Side-chain replacements in a minibinder against a Vibrio cidicii lipoprotein component

The starting design was an 81-residue minibinder, modelled with the edge of its sheet paired to a target strand and the face of the sheet against a neighbouring target helix. Its target was the ABC-type transport auxiliary lipoprotein component domain-containing protein from Vibrio cidicii. All structures and binding outcomes described here were computed, and none was measured.

Target sequence: MIRWLTVLLSVVMFGCSSNTQEHPINYFLLDNTFNTSALESHEKQTLLVVYPVTLSSHLDTPSIIYQKTDTQVVKAQRNQWADSLSNQITKKLVQSLRHSQERYWPIELNALVTQKKNKLQISLTKFNGTFSGDAEIQGEWTLFDTQNRLVINRSFLITVPLQEEGYRALVKALSTGVDLIGDEISTQLTTTKAKSETQTKG

Starting binder sequence: MSEEEFYKVLEKVKERISKELNVKLVGSIRLEDGITYYFFRDRKTKNFKGLLAVDPKKQEFRSVFKDEKEAEKVLKILEEA

The predicted pose of the binder on its target:
């Protein structure tokens, strides 16, 4: 009698959990901050080819990553990128750069572009949440001029606080972090160090 | 100045920039040389406005803002700190 009630209750709970998925996985995309604005290249802009973002091998996975310790990560089993992380970051960075500076016209790498061009390469070694409540992005970027000379190489560690707990908030903070890569690059590409600067001792 | 005092000044400077320019501090980038950039964006359009660069070793503030009037406001904030 109890075993049948248990089986019946299990069937009812299994039926109520007809959200019992064969794969209970949430799929995420990075936010598109600028997607509704169509920008066009202008004749005075110089072409900037943005190469596909390079990821460390532990990041090159569908799983969303949390950094637990300096040497340990957690790969989420139920929260994944809906599309290639490298592709998403690259596309978002191109859009971010189009909106954050006007000297260059950023494009993705395209086999039909064969002339000499400025090249932007980004490699990432962190793209993760932390248990302290931040999104964390670490890597470097490199600019080559049209003569293939290294112009700028800079490494960075980006921190963006999560607004709340959970993977949705992490994805939003990581999305903001990609735009900050764009802001750093744009600052180096366009400003002549005008200007507001001080040394203060208090 | 002590490190504790410098970080108190830094927090006040970040808050003044956000309030007086009506911008949001959206995150930070730590660079290899120990310099940290704090990034500010327009609250409505989300467009990049500028950054505050902080060197804790030298106890220096620098800023780079795209709009010259905003850059001058930040310069005053830094001088008053």
């Amino acid at each position: 009698m109890i075993r049948w009630l248990t089986v019946l209750l299990s069937v009812v709970m299994f039926g109520c959990s007809s959200n019992t998925q064969e794969h209970p996985i949430n799929y995420f995309l990075l936010d598109n901050t600028f997607n509704t604005s169509a920008l066009e290249s202008h004749e005075k802009q110089t072409l900037l080819v943005v190469y596909p973002v390079t990821l460390s091998s532990h990041l090159d996975t569908p799983s969303i990553i949390y950094q637990k310790t300096d040497t340990q990560v957690v790969k989420a089993q139920r929260n994944q990128w809906a599309d290639s992380l490298s592709n998403q970051i690259t596309k978002k960075l191109v859009q971010s750069l189009r909106h954050s500076q006007e000297r260059y016209w950023p494009i993705e790498l395209n086999a039909l572009v064969t002339q000499k061009k400025n090249k932007l390469q980004i490699s990432l070694t962190k793209f993760n949440g932390t248990f302290s409540g931040d999104a964390e992005i670490q890597g470097e970027w490199t600019l080559f001029d049209t003569q293939n000379r290294l112009v700028i190489n800079r490494s960075f560690l980006i921190t963006v606080p999560l607004q709340e707990e959970g993977y949705r908030a992490l994805v939003k903070a990581l999305s903001t972090g990609v735009d900050l890569i764009g802001d750093e690059i744009s600052t180096q590409l366009t400003t002549t160090k005008a200007k507001s600067e001080t040394q203060t001792k208090g | 100045m002590s490190e504790e005092e410098f970080y108190k000044v830094l927090e006040k400077v970040k808050e003044r920039i956000s309030k007086e320019l009506n911008v949001k501090l959206v995150g930070s980038i730590r660079l290899e040389d120990g310099i940290t950039y704090y990034f500010f964006r327009d609250r409505k359009t989300k467009n990049f406005k500028g950054l505050l660069a902080v060197d804790p070793k030298k106890q220096e503030f620098r800023s780079v803002f795209k709009d010259e009037k905003e850059a001058e406001k930040v310069l005053k904030i830094l001088e008053e700190a």

In the binder's first strand, S28 and R30 made backbone hydrogen bonds with target T159 and L157. Between them, binder I29 rested on a hydrophobic patch formed by target F156, I158 and L180. Binder F39, R41 and F48 gathered around D183 of the target helix, and the binder's second helix met the target's C-terminal stretch. Each variant was made from, and compared with, the best design up to that point, called the parent sequence.

R41M replaced an arginine in the binder's second strand that formed a salt bridge with target D183 and a hydrogen bond to the backbone of target D179. Predicted binding was weaker, and the parent sequence was kept. The variant could not be placed reliably on the target, probably because methionine offered a long side chain without a charge to pair with the aspartate.

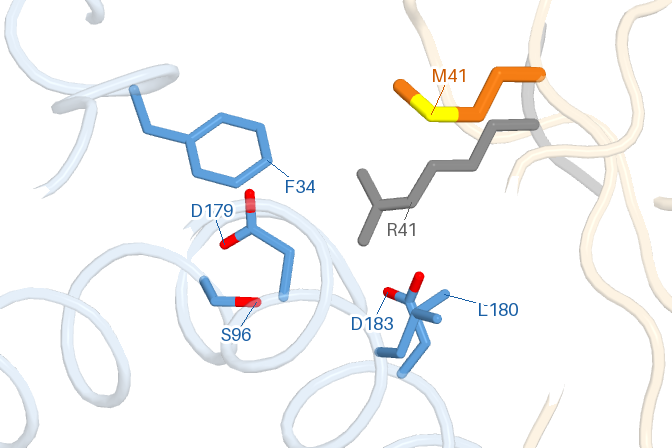
Binder R41M near target D179, L180 and D183, with the old side chain in gray, the new one in orange and target residues in blue. Here and below, any dashes link polar atoms that lie close in one sampled model; the text counts only contacts that most of the models share.

L31F changed a first-strand leucine that only grazed target R154, S155, F156 and E184. The replacement was predicted to boost binding and entered the parent sequence. The phenylalanine settled against target R154, F156 and E184, while binder M1 lost its contact with target G202. The broad, flat ring probably filled space between the target's strand and helix that leucine had left open.

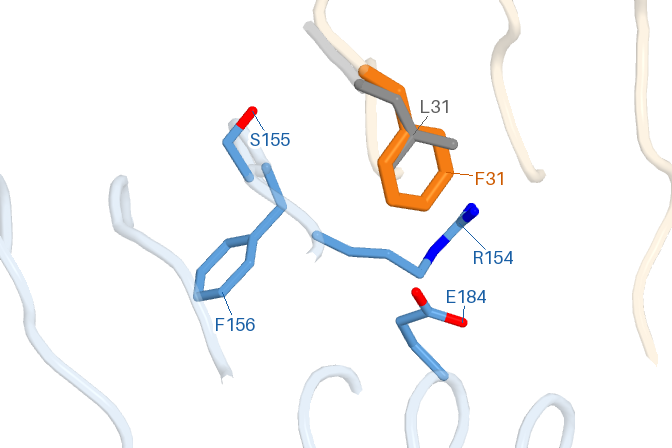
Binder L31F beside target R154, S155, F156 and E184.

V64I and E79W were made together. Binder V64, in the fourth strand, lightly touched target T187 and T191, and binder E79, in the second helix, brushed target Q199. The pair scored above the parent sequence, and both were carried forward. The isoleucine only skimmed target T187, and the tryptophan had no lasting target contact. Binder Y37 also lost its hydrogen bond to target R154, and binder L51 its packing against target T187. These contacts did not explain the gain, and neither replacement could be credited alone.

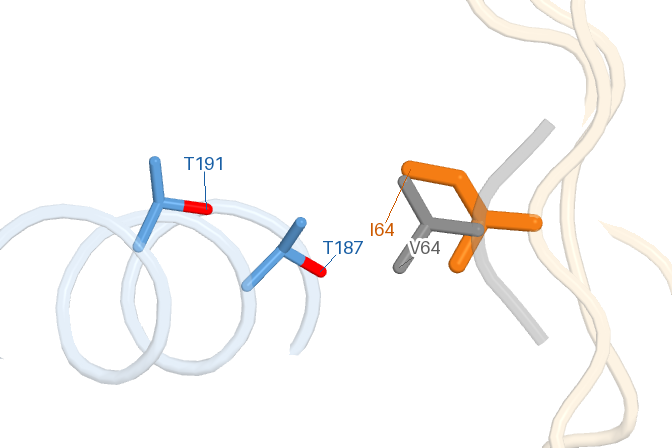
Binder V64I with target T187 and T191.

S28Y and F31D altered two first-strand residues, the serine whose backbone paired with target T159 and the phenylalanine lying against target R154, F156 and E184. The variant was expected to reduce affinity sharply and was dropped. The tyrosine kept the backbone bond and added packing against target T159, but the aspartate found no steady partner. Binder I29 lost target L180, while binder V26 gained it and binder R41 picked up target D179. The likelier culprit was F31D, which removed the ring and put a negative charge near target E184, although it was not tested alone.

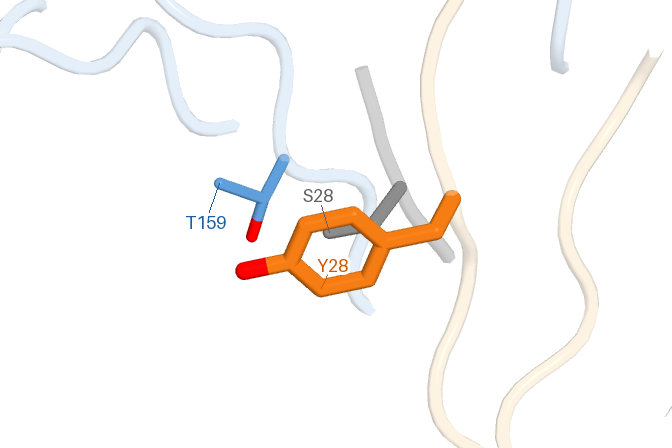
Binder S28Y next to target T159.

F48Y added a hydroxyl to a binder loop residue that leaned on target D183. By the model, this variant was less likely to bind, so phenylalanine stayed. The tyrosine leaned on the same aspartate, leaving no clear explanation in the contacts. Its hydroxyl may have been awkward to accommodate at the tip of the ring.

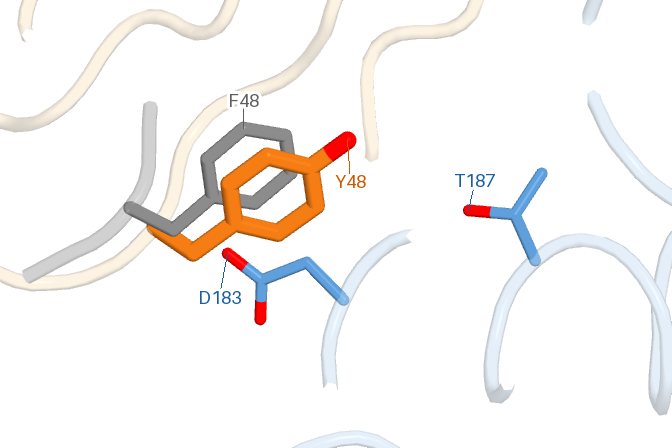
Binder F48Y near target D183 and T187.

I29R put arginine in place of the first-strand isoleucine nestled among target F156, I158, L180 and E184. Predicted binding was far weaker, and the replacement was discarded. No dependable bound arrangement emerged. Burying a long, charged side chain in a mostly hydrophobic patch was probably too costly, even with a glutamate nearby.

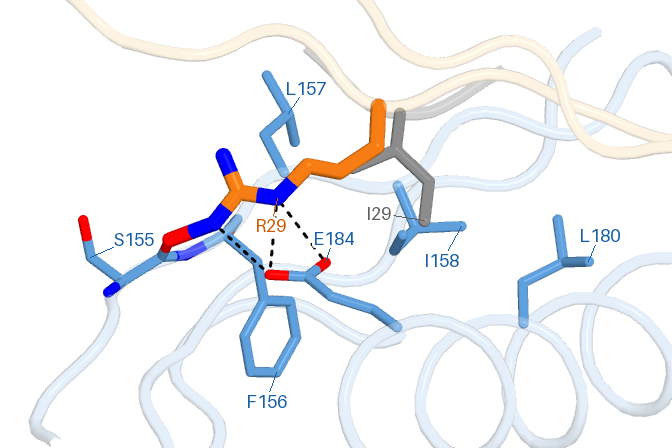
Binder I29R among target F156, I158, L180 and E184.

F31M exchanged the binder ring resting on target R154, F156 and E184 for a flexible hydrophobic chain. It scored far below the parent sequence and was not kept. The model could not settle on how this variant would sit. Hydrophobicity alone therefore seemed insufficient here, and shape probably mattered, since branched leucine had supported a modelled complex and the rigid ring had improved it.

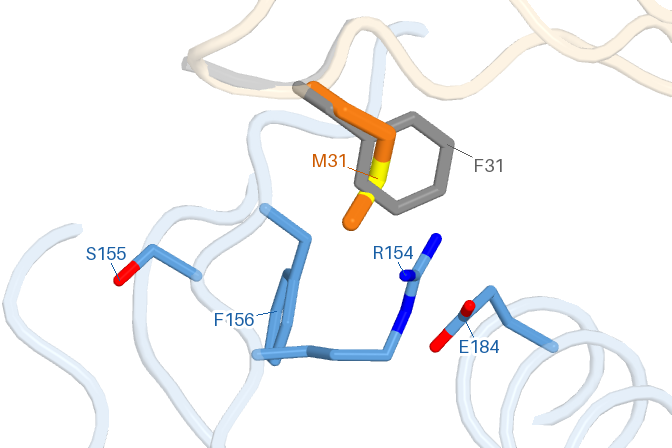
Binder F31M beside target R154, S155, F156 and E184.

F48N placed a small amide at the binder loop position where phenylalanine touched target D183. Predicted binding was essentially unchanged, and the parent sequence stayed as it was. Asparagine maintained the contact with the aspartate. Taken with F48Y, this suggested that the position needed no ring and tolerated a polar group, provided the side chain did not grow longer.

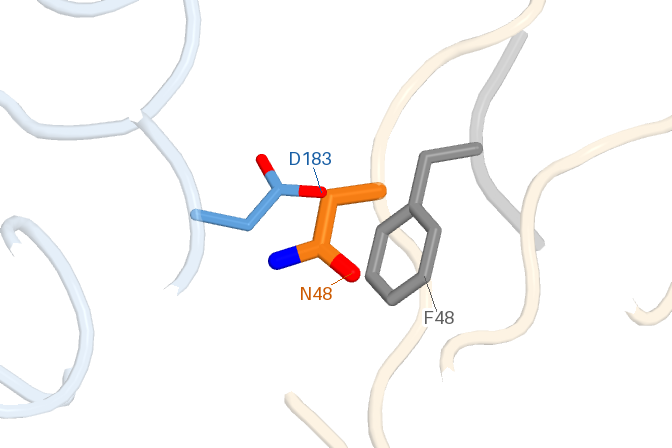
Binder F48N next to target D183.

R41K swapped one positive residue for another at the binder's salt bridge to target D183. It was expected to enhance affinity and became part of the parent sequence. Lysine preserved the salt bridge, which, set against the methionine result, pointed to charge as the important feature. The contacts did not show why lysine was preferred to arginine.

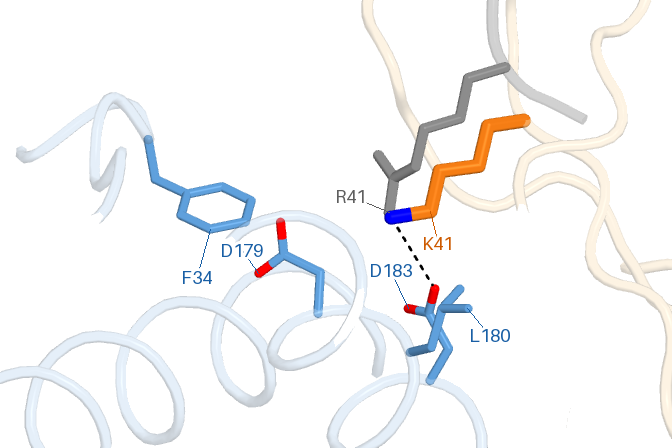
Binder R41K near target D179, L180 and D183.

S28K and R30E changed the two first-strand residues whose backbones bonded to target T159 and L157. Predicted binding was stronger, and both replacements were adopted. The backbone bonds persisted, and the lysine now also lay against target T159 and the glutamate against target L157. Side-chain packing across the paired strands may have reinforced the joint, though the share of each replacement was unresolved.

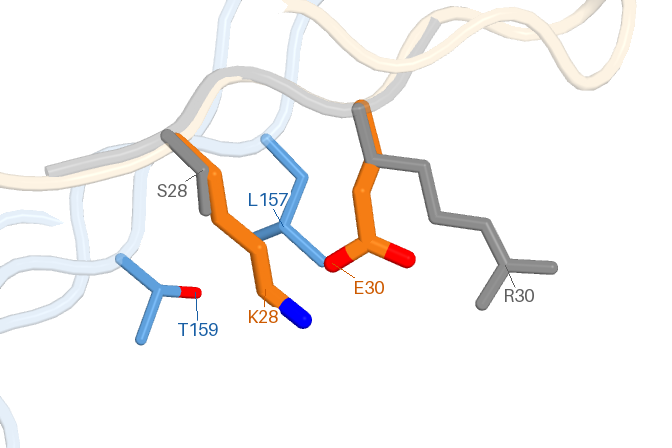
Binder S28K and R30E with target T159 and L157.

I29V and E30L came next, at adjacent positions in that strand. The isoleucine contacted target F156, I158, L180 and E184, and the glutamate met target L157 through both backbone bonding and packing. Together the replacements were predicted to diminish binding, and neither was retained. Leucine kept both interactions with target L157, whereas valine reached only target F156 and I158. The shorter side chain's loss of contact with the target helix was a plausible cause, but a cost from E30L could not be excluded.

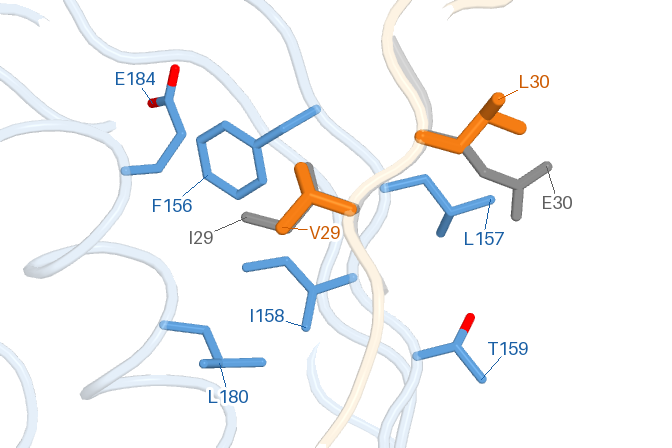
Binder I29V and E30L with target F156, L157, I158, L180 and E184.

K24Y replaced a lysine earlier in the binder's first strand that hydrogen-bonded to Q163 in a target loop. The variant scored below the parent sequence and was set aside. Tyrosine made no persistent target contact, and binder V26 came away from target T176, although binder Q59 gained a hydrogen bond to the backbone of target G202. The flexible lysine probably reached a polar partner that the stiffer tyrosine could not.

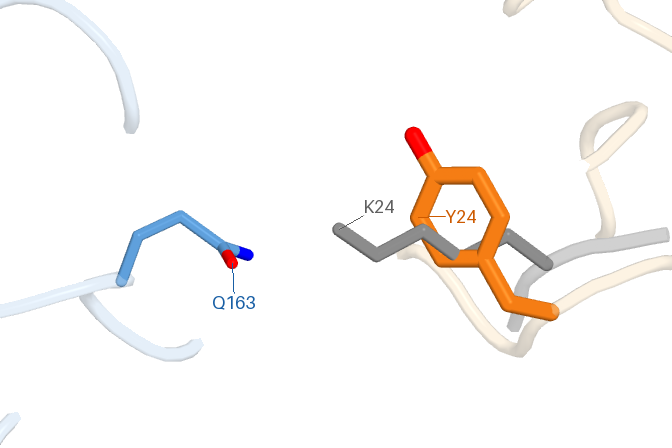
Binder K24Y near target Q163.

G27E and F61S affected separate parts of the interface. Binder G27, in the first strand, lay just within reach of target T159, V160, P161 and L180, while binder F61, in the fourth, shared a backbone hydrogen bond with target Q199. The model rated this variant much less likely to bind, and it was dropped. It yielded no trustworthy placement on the target. Glutamate may have crowded a spot suited to glycine, or serine may have loosened the fourth strand, but the two effects could not be separated.

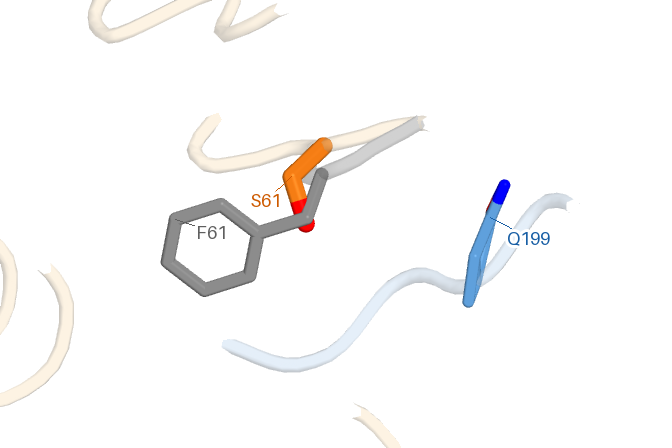
Binder F61S near target Q199, with the variant laid onto the pose of the parent sequence.

S63Q lengthened a fourth-strand serine that made only glancing contact with target S196 and E197. The variant scored about level with the parent sequence, which was retained. Glutamine formed a hydrogen bond to the backbone of target K195. That bond may have done little more than repay the cost of ordering a flexible side chain and displacing water.

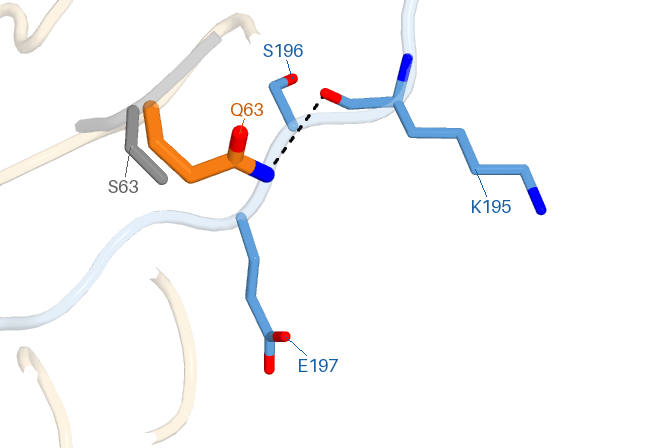
Binder S63Q beside target K195, S196 and E197.

K58G and R62E removed two positive charges from the binder. K58, in a loop, brushed target T200, and R62, in the fourth strand, hydrogen-bonded to target S196 and lay against target T198. The pair was expected to reduce affinity and was not carried forward. Neither new residue held a target contact. Binder F61 also lost its backbone bond to target Q199, and binder L75 its contact with target E197. The grip on the target's C-terminal stretch appeared to have loosened, through either replacement or both.

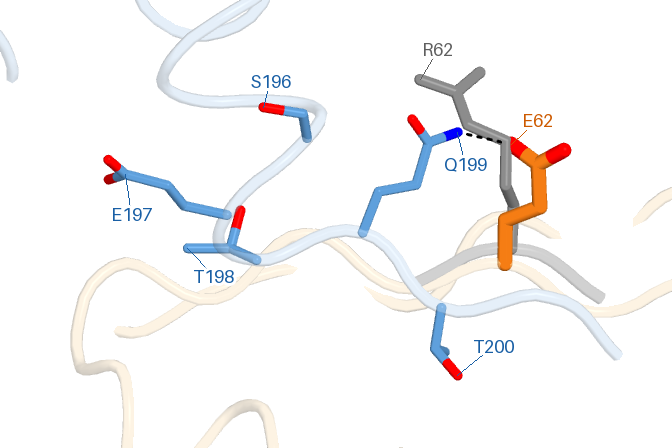
Binder R62E with target S196, E197, T198, Q199 and T200.

The best design overall carried S28K, R30E, L31F, R41K, V64I and E79W. Its predicted binding was far stronger than that of the starting design, and its interface was modelled with confidence.

Final binder sequence: MSEEEFYKVLEKVKERISKELNVKLVGKIEFEDGITYYFFKDRKTKNFKGLLAVDPKKQEFRSIFKDEKEAEKVLKILWEA

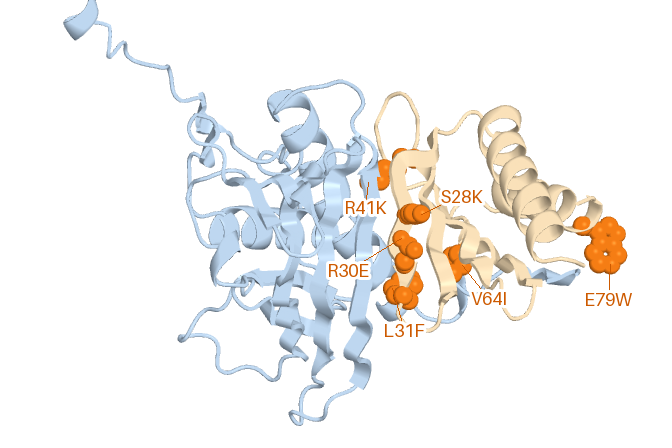
The whole final complex, with the target in pale blue, the binder in pale orange and the side chains that differ from the start as orange spheres.

Taken together, the predictions favored a binder strand paired with target L157 and T159, with lysine at binder position 28 and glutamate at 30 jointly adding side-chain packing. Between the target's strand and helix, they favored isoleucine at binder position 29, long enough to span target F156, I158 and L180, and an aromatic ring at 31. Target D183 was best met by a positive residue at binder position 41, preferably lysine, with binder F39 packed alongside and either phenylalanine or asparagine at 48. At the edges, the preferred design kept binder K24 bonded to target Q163, and binder F61 and R62 along the target's C-terminal strand.

The predictions argued against arginine at binder position 29, methionine at 31 or 41, and tyrosine at 24 or 48. On the less certain evidence of paired replacements, they also disfavored shortening binder residue 29, placing an acid at 27, 31 or 62, and removing the ring at 61.